A binder for this site had to cover greasy valine, leucine and tryptophan side chains while accommodating the arginines, glutamates and glutamine scattered among them. The surface, largely helical, belonged to a bacterial protein with a PadR N-terminal domain, and the binder was a nanobody. All structures and outcomes here were computer predictions of how well the two fit together, and none was measured.

The target sequence: MQRLTRTTTRTLVAFLEGPGSWRYGYDLMKAADISSGTLYPLLARLTDAGWLESRWEESELPGKPRRQLYRLTATGRVQARHALERAQESWLRPPRPREA

The starting nanobody: QVQLQESGGGLVQPGGSLRLSCIASGRLSMVIPMGWFRQVPGKERTFVSGISLILGTTYYVNSVKGRFTISRDRAKNTVYLQMNSLKPEDTAVYYCAAHNVADDLDYWGQGTQVTVSS

A model of the two together, with the target as the first chain:
């Protein structure tokens, strides 16, 4: 079971705040408060793991760069939720009440 | 930097009800779990109830299940604890708490007294 890094946690939270929404990388950098040099390798790893899918935005003007959009897959939503549950597990699941 | 402000405590008879509120403000982007802990003098704080603000999952210690309900108002950044069928054993200072899951930091309110006495 993979332990989350700080940057992975920030990125997954950003996606889970709008599950099913397509997100630009720039918006994810702002939401997760991480640099492009950190974000884009992470997006590639999550895509390779089947957690994300990507597509290009439709450009209105010829010659303008198209931006890539990212979204959690159905598998990615399940896996991201499980990973976040584990990251907060000890805080939300108290020690047992006093045992006899 | 997160600030938590509790309200809603007080004195109530056994079997009565109270509703605690906790308003959160500040840098909330990675604050995911929020909840309530309670403390009896001379003892450590113990978990009462929690909610994941992004997952919606709720958690309760066994002694309060069926009597307490945690909920949230996302628009007001407020978490509530509805406490019904109160017992003298519920008497404590209740603290709102929040956790930043990315930085592993805890935040606490000042506490609100709940006293259940006949």
């Amino acid at each position: 079971m993979q332990r989350l890094t700080r940057t992975t946690t920030r990125t997954l939270v950003a996606f889970l705040e709008g599950p099913g929404s397509w997100r630009y990388g720039y918006d994810l950098m702002k939401a997760a408060d991480i640099s492009s040099g950190t974000l884009y390798p992470l997006l590639a790893r999550l895509t390779d793991a089947g957690w994300l899918e990507s597509r290009w935005e439709e450009s209105e003007l010829p010659g303008k760069p198209r931006r890539q959009l990212y979204r959690l897959t159905a598998t990615g939503r399940v896996q991201a939720r499980h990973a976040l549950e584990r990251a907060q597990e000890s805080w939300l699941r108290p020690p047992r009440p006093r045992e006899a | 930097q997160v600030q938590l402000q509790e309200s809603g405590g007080g004195l109530v008879q056994p079997g009565g009800s109270l509703r605690l509120s906790c308003i959160a403000s500040g840098r909330l982007s990675m604050v995911i779990p929020m909840g309530w802990f309670r403390q009896v003098p001379g003892k450590e704080r113990t978990f009462v109830s929690g909610i994941s603000l992004i997952l919606g999952t709720t958690y309760y210690v066994n002694s309060v299940k069926g009597r307490f309900t945690i909920s949230r108002d996302r628009a007001k950044n407020t978490v509530y604890l509805q406490m019904n069928s109160l017992k003298p054993e519920d008497t404590a200072v209740y603290y709102c708490a929040a956790h930043n899951v990315a930085d592993d930091l805890d935040y606490w309110g000042q506490g609100t007294q709940v006293t259940v006495s006949s």

Numbering ran sequentially along each chain, without an antibody scheme. In the starting model, the binder's CDR1 loop reached from target Val13 to Trp91 and Leu92, CDR2 lay around target Leu84 and Gln88, and CDR3 met target Trp91, Arg6 and Arg10. Each step altered the binder and was compared with the reference, the best design up to then.

After Ser29Gly/Thr57Ile/Ala97Tyr, the binder was predicted to hold the target far more loosely than the starting design did. Ser29 and Thr57 had only grazed the target, while Ala97 sat against its Trp91. A tyrosine ring may have been too large there, but no reliable pose emerged and the changes could not be separated.

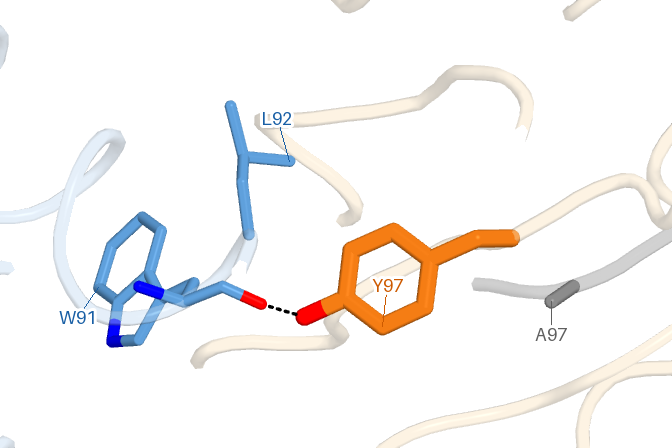
Ala97Tyr near target Trp91 and Leu92, with the old side chain gray, the new one orange and target residues blue. Throughout, dashed lines are the polar contacts of just the one model drawn; a bond that most other predictions lack is treated as absent in the text.

In predicted binding, the Ile32Val variant was improved. This CDR1 residue kept its contact with target Val13 and added target Leu84, which the binder's Ile54 now also reached. Removing one carbon apparently let these hydrophobic groups settle together. The variant became the reference.

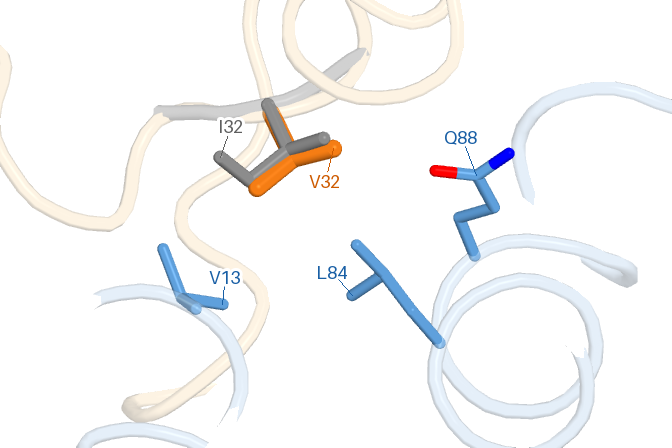
Ile32Val with target Val13, Leu84 and Gln88.

As a result of Leu55Pro/His99Tyr/Asp106Thr, predicted affinity increased, and all three changes were kept. In CDR3, Tyr99 retained histidine's contact with target Trp91 and added Gln88, while Thr106 preserved the hydrogen bond to Trp91 and also leaned against it. In CDR2, Pro55 gave up leucine's contacts with target Arg81, Leu84 and Glu85, though the neighboring Ile54 backbone gained a hydrogen bond to target Gln88. Better coverage of the tryptophan may have outweighed the losses.

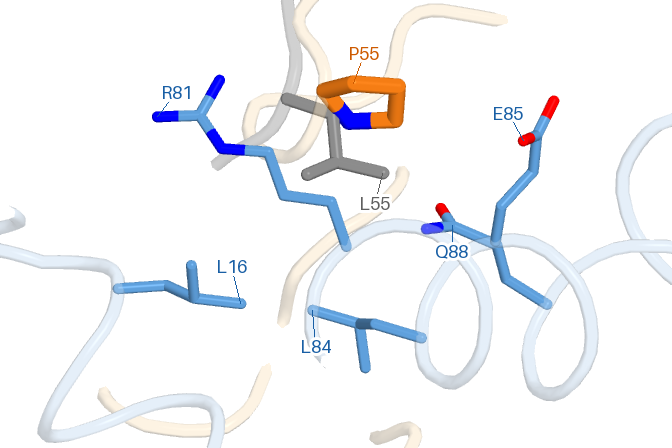
Leu55Pro with target Arg81, Leu84, Glu85 and Gln88.

The next step was Pro33Ile/Val101Ile/Ala102Asn. Relative to the reference, computed affinity was sharply lowered. Pro33 had rested on target Gln88, Trp91 and Leu92, Val101 on target Thr9, and Ala102 on target Thr9 and Arg10. Two separate patches were altered at once, and the model could no longer place the binder with confidence.

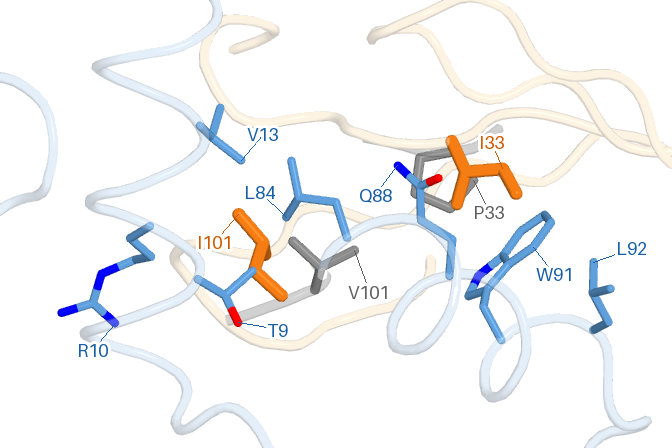
Val101Ile and Pro33Ile with target Thr9, Val13, Gln88 and Trp91.

Modelled binding under Val101Ile/Ala102Asn was severely impaired, again without a dependable pose. Leaving Pro33 intact therefore did not rescue the pair, which enlarged two adjacent CDR3 residues lying against target Thr9.

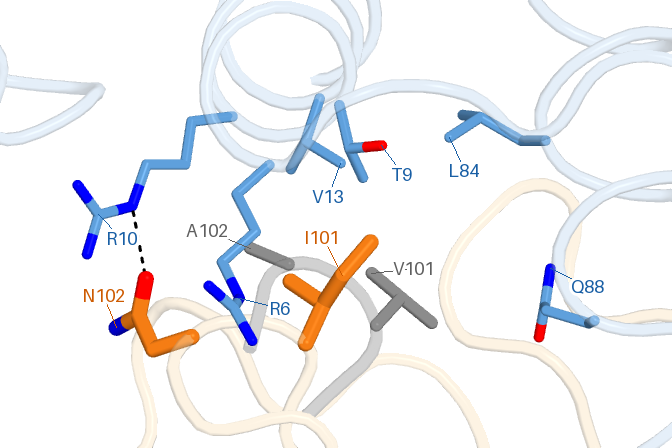
Val101Ile and Ala102Asn with target Thr9, Arg10 and Val13.

After Pro33Ile alone, the binder was expected to grip far more loosely than the reference, and its placement was uncertain. Proline had offered a compact ring to target Gln88, Trp91 and Leu92. A branched side chain with a freer backbone apparently did not fit with the surrounding loops as they then stood.

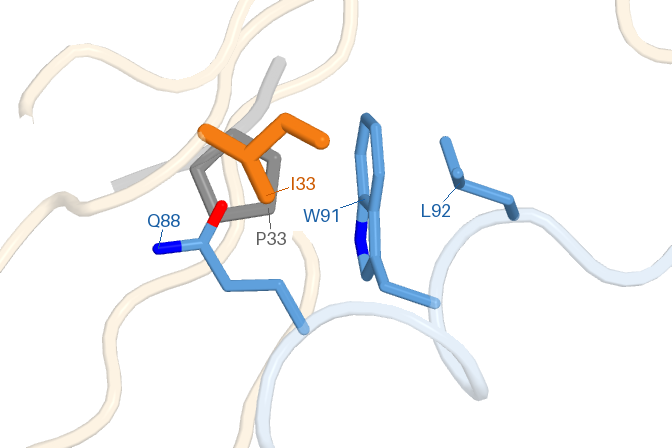
Pro33Ile with target Gln88, Trp91 and Leu92.

In predicted binding, the Gly50Asn/Ser52Asn/Asp103Trp variant was greatly impaired. Gly50 had skimmed target Leu92, Ser52 had hydrogen-bonded to target Gln88, and Asp103 had formed salt bridges with target Arg6 and Arg10. Crowding in CDR2 or the lost charge could each have contributed, but no trustworthy structure was available to decide.

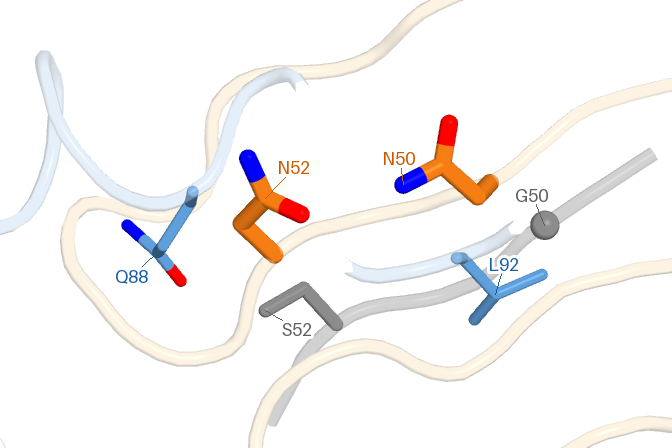
Ser52Asn and Gly50Asn with target Gln88 and Leu92.

As a result of Ala102Asn/Asp103Thr, computed affinity decreased steeply, and the binder found no settled position. The pair replaced a methyl group beside target Thr9 and Arg10 with an amide and removed the charge facing the target's arginines.

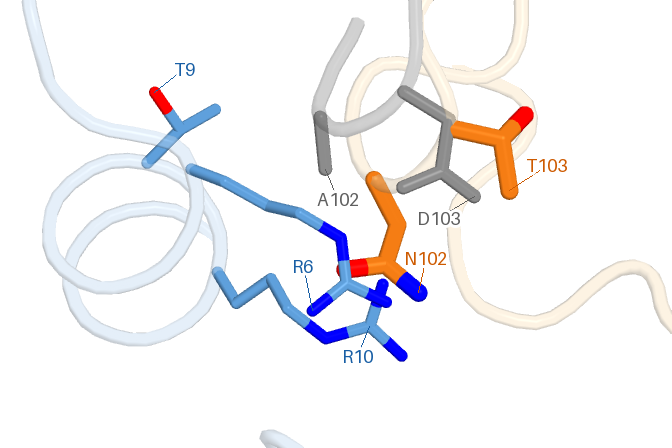
Ala102Asn and Asp103Thr, laid onto the earlier design's pose, with target Arg6, Thr9 and Arg10.

Then came Ala102Asn by itself. Predicted affinity was lowered far below the reference, with no credible pose. Alanine's snug position against target Thr9 and Arg10 probably left little room for a larger, polar group. This change could have accounted for the losses in every earlier combination containing it, so those said little about its partners.

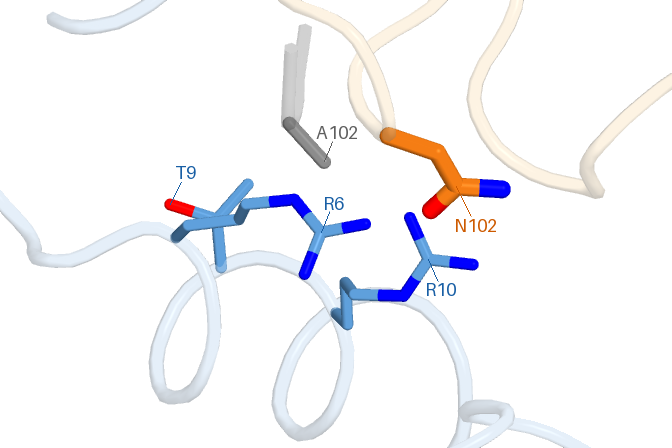
Ala102Asn, laid onto the earlier design's pose, with target Arg6, Thr9 and Arg10.

Predicted binding under Met30Leu/Pro33Val/Tyr59Ile was heavily impaired. Met30 had lain along target Arg10 and Val13, Pro33 beside target Trp91, and Tyr59 on target Leu92 and Arg93. All three became branched aliphatic residues, suggesting that hydrophobicity could not substitute for shape, although no clear pose showed which mattered.

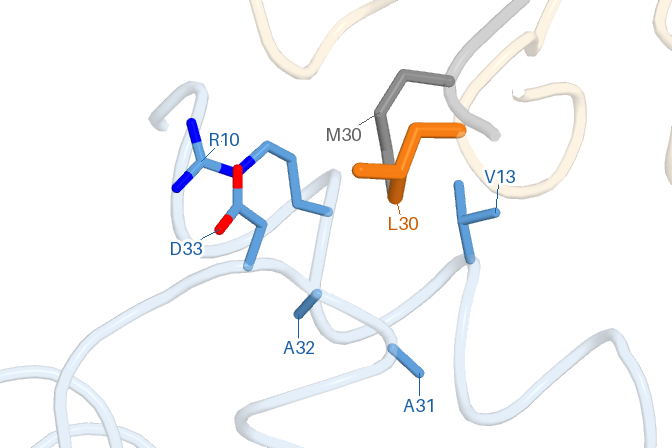
Met30Leu with target Arg10, Val13 and Ala32.

After Pro55Val/Tyr99Arg/Ala102Arg, the modelled binder held on much more loosely than the reference and shifted position. Val55 touched target Arg81, Arg99 kept target Trp91 but lost Gln88, and Arg102 left target Thr9 and Arg10 to hydrogen-bond with the backbone of target Ala31. The binder's Asp103 also lost its salt bridge to target Arg6. Added positive charge plausibly suited this arginine-rich surface poorly.

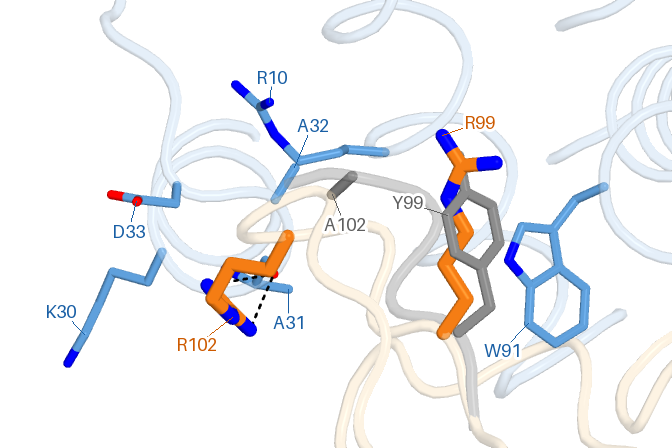
Ala102Arg and Tyr99Arg, with the old binder laid onto the new pose, near target Arg10, Ala31 and Trp91.

In computed binding, the Pro33Thr/Thr106Gly variant was badly impaired and could not be placed reliably. Both original residues had touched target Trp91. Threonine brought a hydroxyl to that nonpolar contact, while glycine removed a side chain that had lain against the ring.

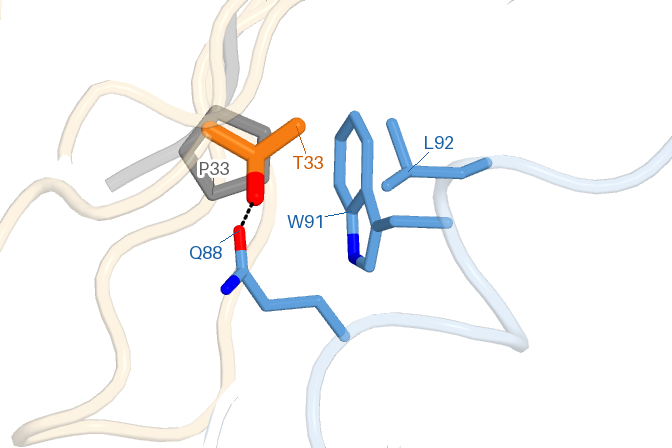
Pro33Thr with target Gln88, Trp91 and Leu92.

As a result of Pro33Met/Asp103Trp/Thr106Phe, expected affinity decreased drastically. Two residues flanking target Trp91 grew bulkier, and the aspartate paired with target Arg6 and Arg10 disappeared. Overfilling was a possible cause, but the model gave no firm arrangement to inspect.

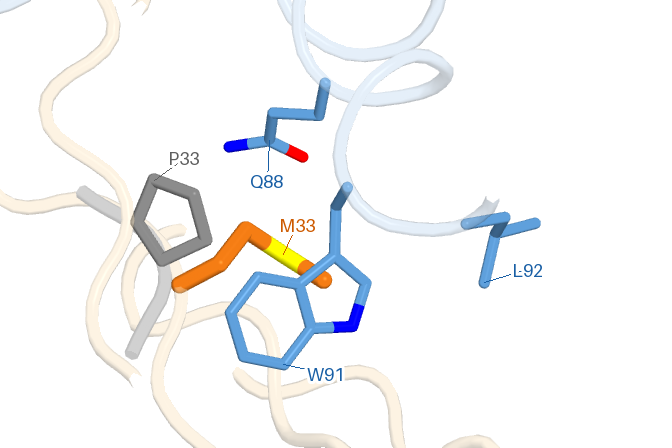
Pro33Met with target Gln88, Trp91 and Leu92.

Next came Val32Tyr/Gly50Tyr/Ala97Val. Relative to the reference, predicted affinity was greatly lowered, with no convincing pose. The original residues were all small and faced target Val13, Leu92 and Trp91, respectively. Enlarging them may have held the two surfaces apart.

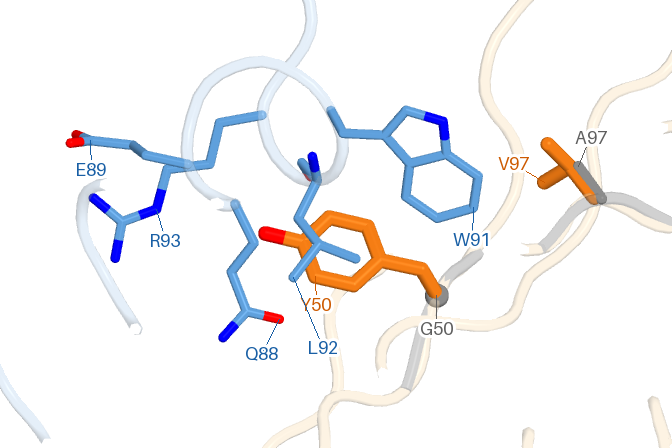
Gly50Tyr and Ala97Val, laid onto the earlier design's pose, with target Gln88, Trp91 and Leu92.

Modelled binding under Pro33Ile/Pro55Leu/Val101Ile was improved, and this variant became the reference. The binder shifted, with Ile33 on target Gln88 and Trp91, the restored Leu55 back on target Arg81, Leu84 and Glu85, and Ile101 on target Val13 instead of Thr9. New hydrogen bonds joined the binder's Met30 backbone to target Glu17 and its Tyr59 to target Gln88, while its Ala102 left target Thr9 and Arg10. Pro33Ile had been damaging alone, so its value evidently depended on one or both companions, perhaps through the new pose.

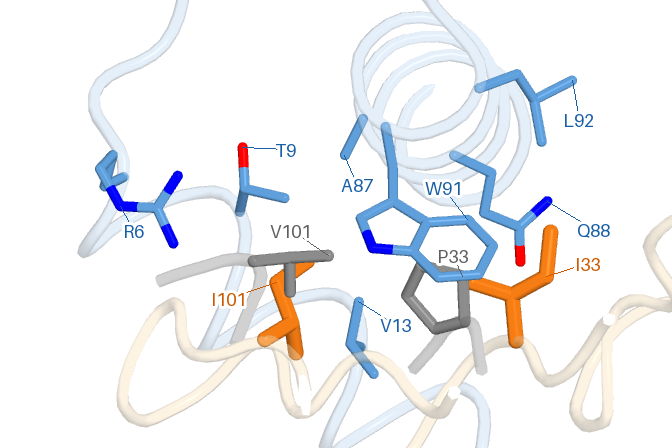
Val101Ile and Pro33Ile with target Thr9, Val13, Gln88 and Trp91.

After Ile51Arg, the binder was predicted to hold on about as tightly as the reference, which stayed in place. Neither side chain at this CDR2 position made lasting contact with the target, which probably explained why so large a chemical change mattered so little.

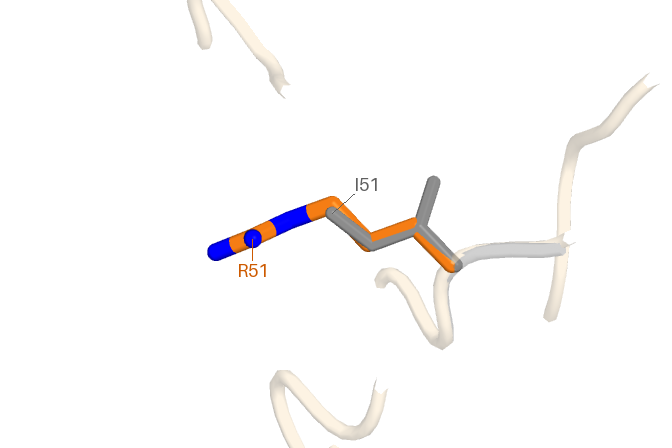
Ile51Arg, with no target residue close enough to be drawn.

In predicted binding, the Ile33Ala variant was strongly impaired. Alanine touched target Trp91 and Leu92 but lost Gln88. The binder moved, its Val32 and Leu55 both left target Leu84, and its Met30 backbone lost the hydrogen bond to target Glu17. Isoleucine's bulk thus seemed to support the whole arrangement.

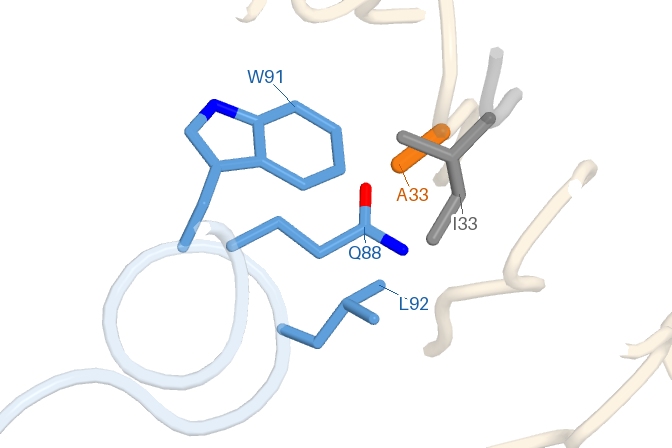
Ile33Ala with target Gln88, Trp91 and Leu92.

As a result of Ile51Arg/Asp103Thr, computed affinity increased, and both changes were carried forward. Arg51 again stayed clear of the target and had been neutral alone, which pointed to Asp103Thr or to the combination. In the reference, Asp103 no longer had a steady partner, and Thr103 only brushed target Arg98. Shedding an unpaired charge may have helped, but the contacts offered no clear explanation.

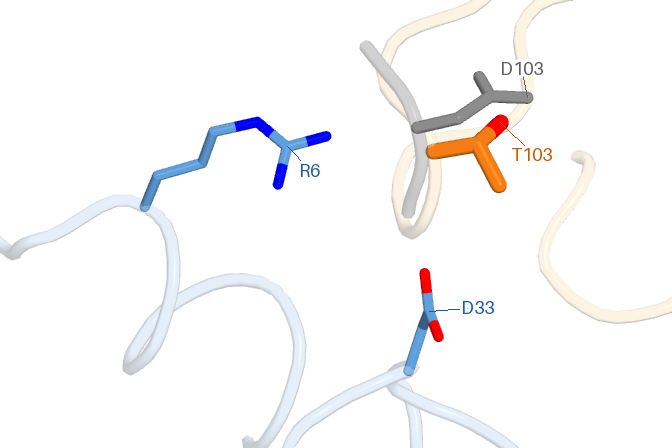
Asp103Thr with target Arg6 and Asp33.

The following step was Val32Leu. Relative to the reference, predicted affinity was lowered, and valine stayed. Leucine kept target Leu84 and added Gln88, but the binder's Ser29 and Met30 lost their hydrogen bonds to target Glu17. The longer side chain probably nudged CDR1 out of place, echoing the earlier preference for valine over isoleucine.

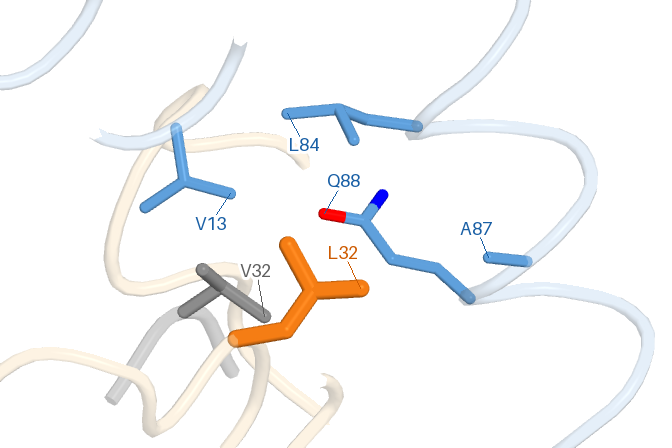
Val32Leu with target Val13, Leu84, Ala87 and Gln88.

The best design overall was therefore the one produced by the Ile51Arg/Asp103Thr step. It carried Ile32Val/Pro33Ile/Ile51Arg/His99Tyr/Val101Ile/Asp103Thr/Asp106Thr, had a confidently modelled interface, and was predicted to bind far better than the start.

Its sequence: QVQLQESGGGLVQPGGSLRLSCIASGRLSMVVIMGWFRQVPGKERTFVSGRSLILGTTYYVNSVKGRFTISRDRAKNTVYLQMNSLKPEDTAVYYCAAYNIATDLTYWGQGTQVTVSS

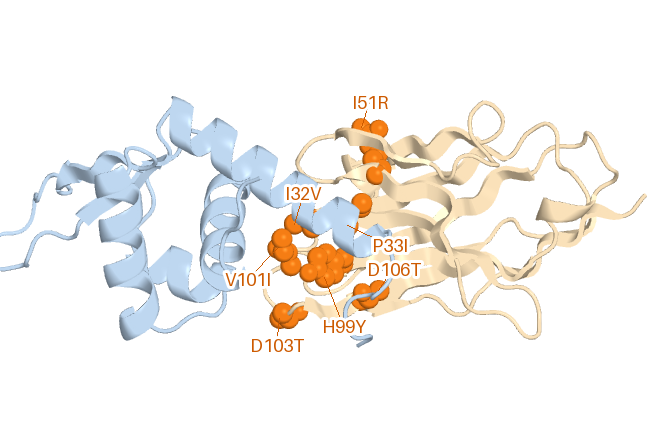
The final complex, with the target pale blue, the binder pale orange and side chains that differ from the start as orange spheres.

The predictions favored a binder that surrounded target Trp91 with closely fitted side chains: Ile33, Phe37, Ala97, Tyr99 and a hydrogen-bonding Thr106. They favored aliphatic cover for the target's other hydrophobic residues, with Val32, Ile54 and Leu55 on Leu84, and Met30 and Ile101 on Val13. Polar partners completed the final model, the binder's Ser52 and Tyr59 bonding to target Gln88, and its Ser29 and Met30 backbone to target Glu17. Its CDR3 also ran along the target's tail, where Thr106 made backbone hydrogen bonds with Arg98 and Ala100.

The predictions argued against anything larger than valine at binder position 32, alanine at 33 in the final pose, and asparagine at 102 in the earlier one. Added bulk at 50 and 97 and added arginines at the interface also fared poorly, though only in combinations. The preferences for isoleucine at 33 and neutral threonine at 103 appeared only alongside other changes, so they were best read as belonging to this particular arrangement of the loops.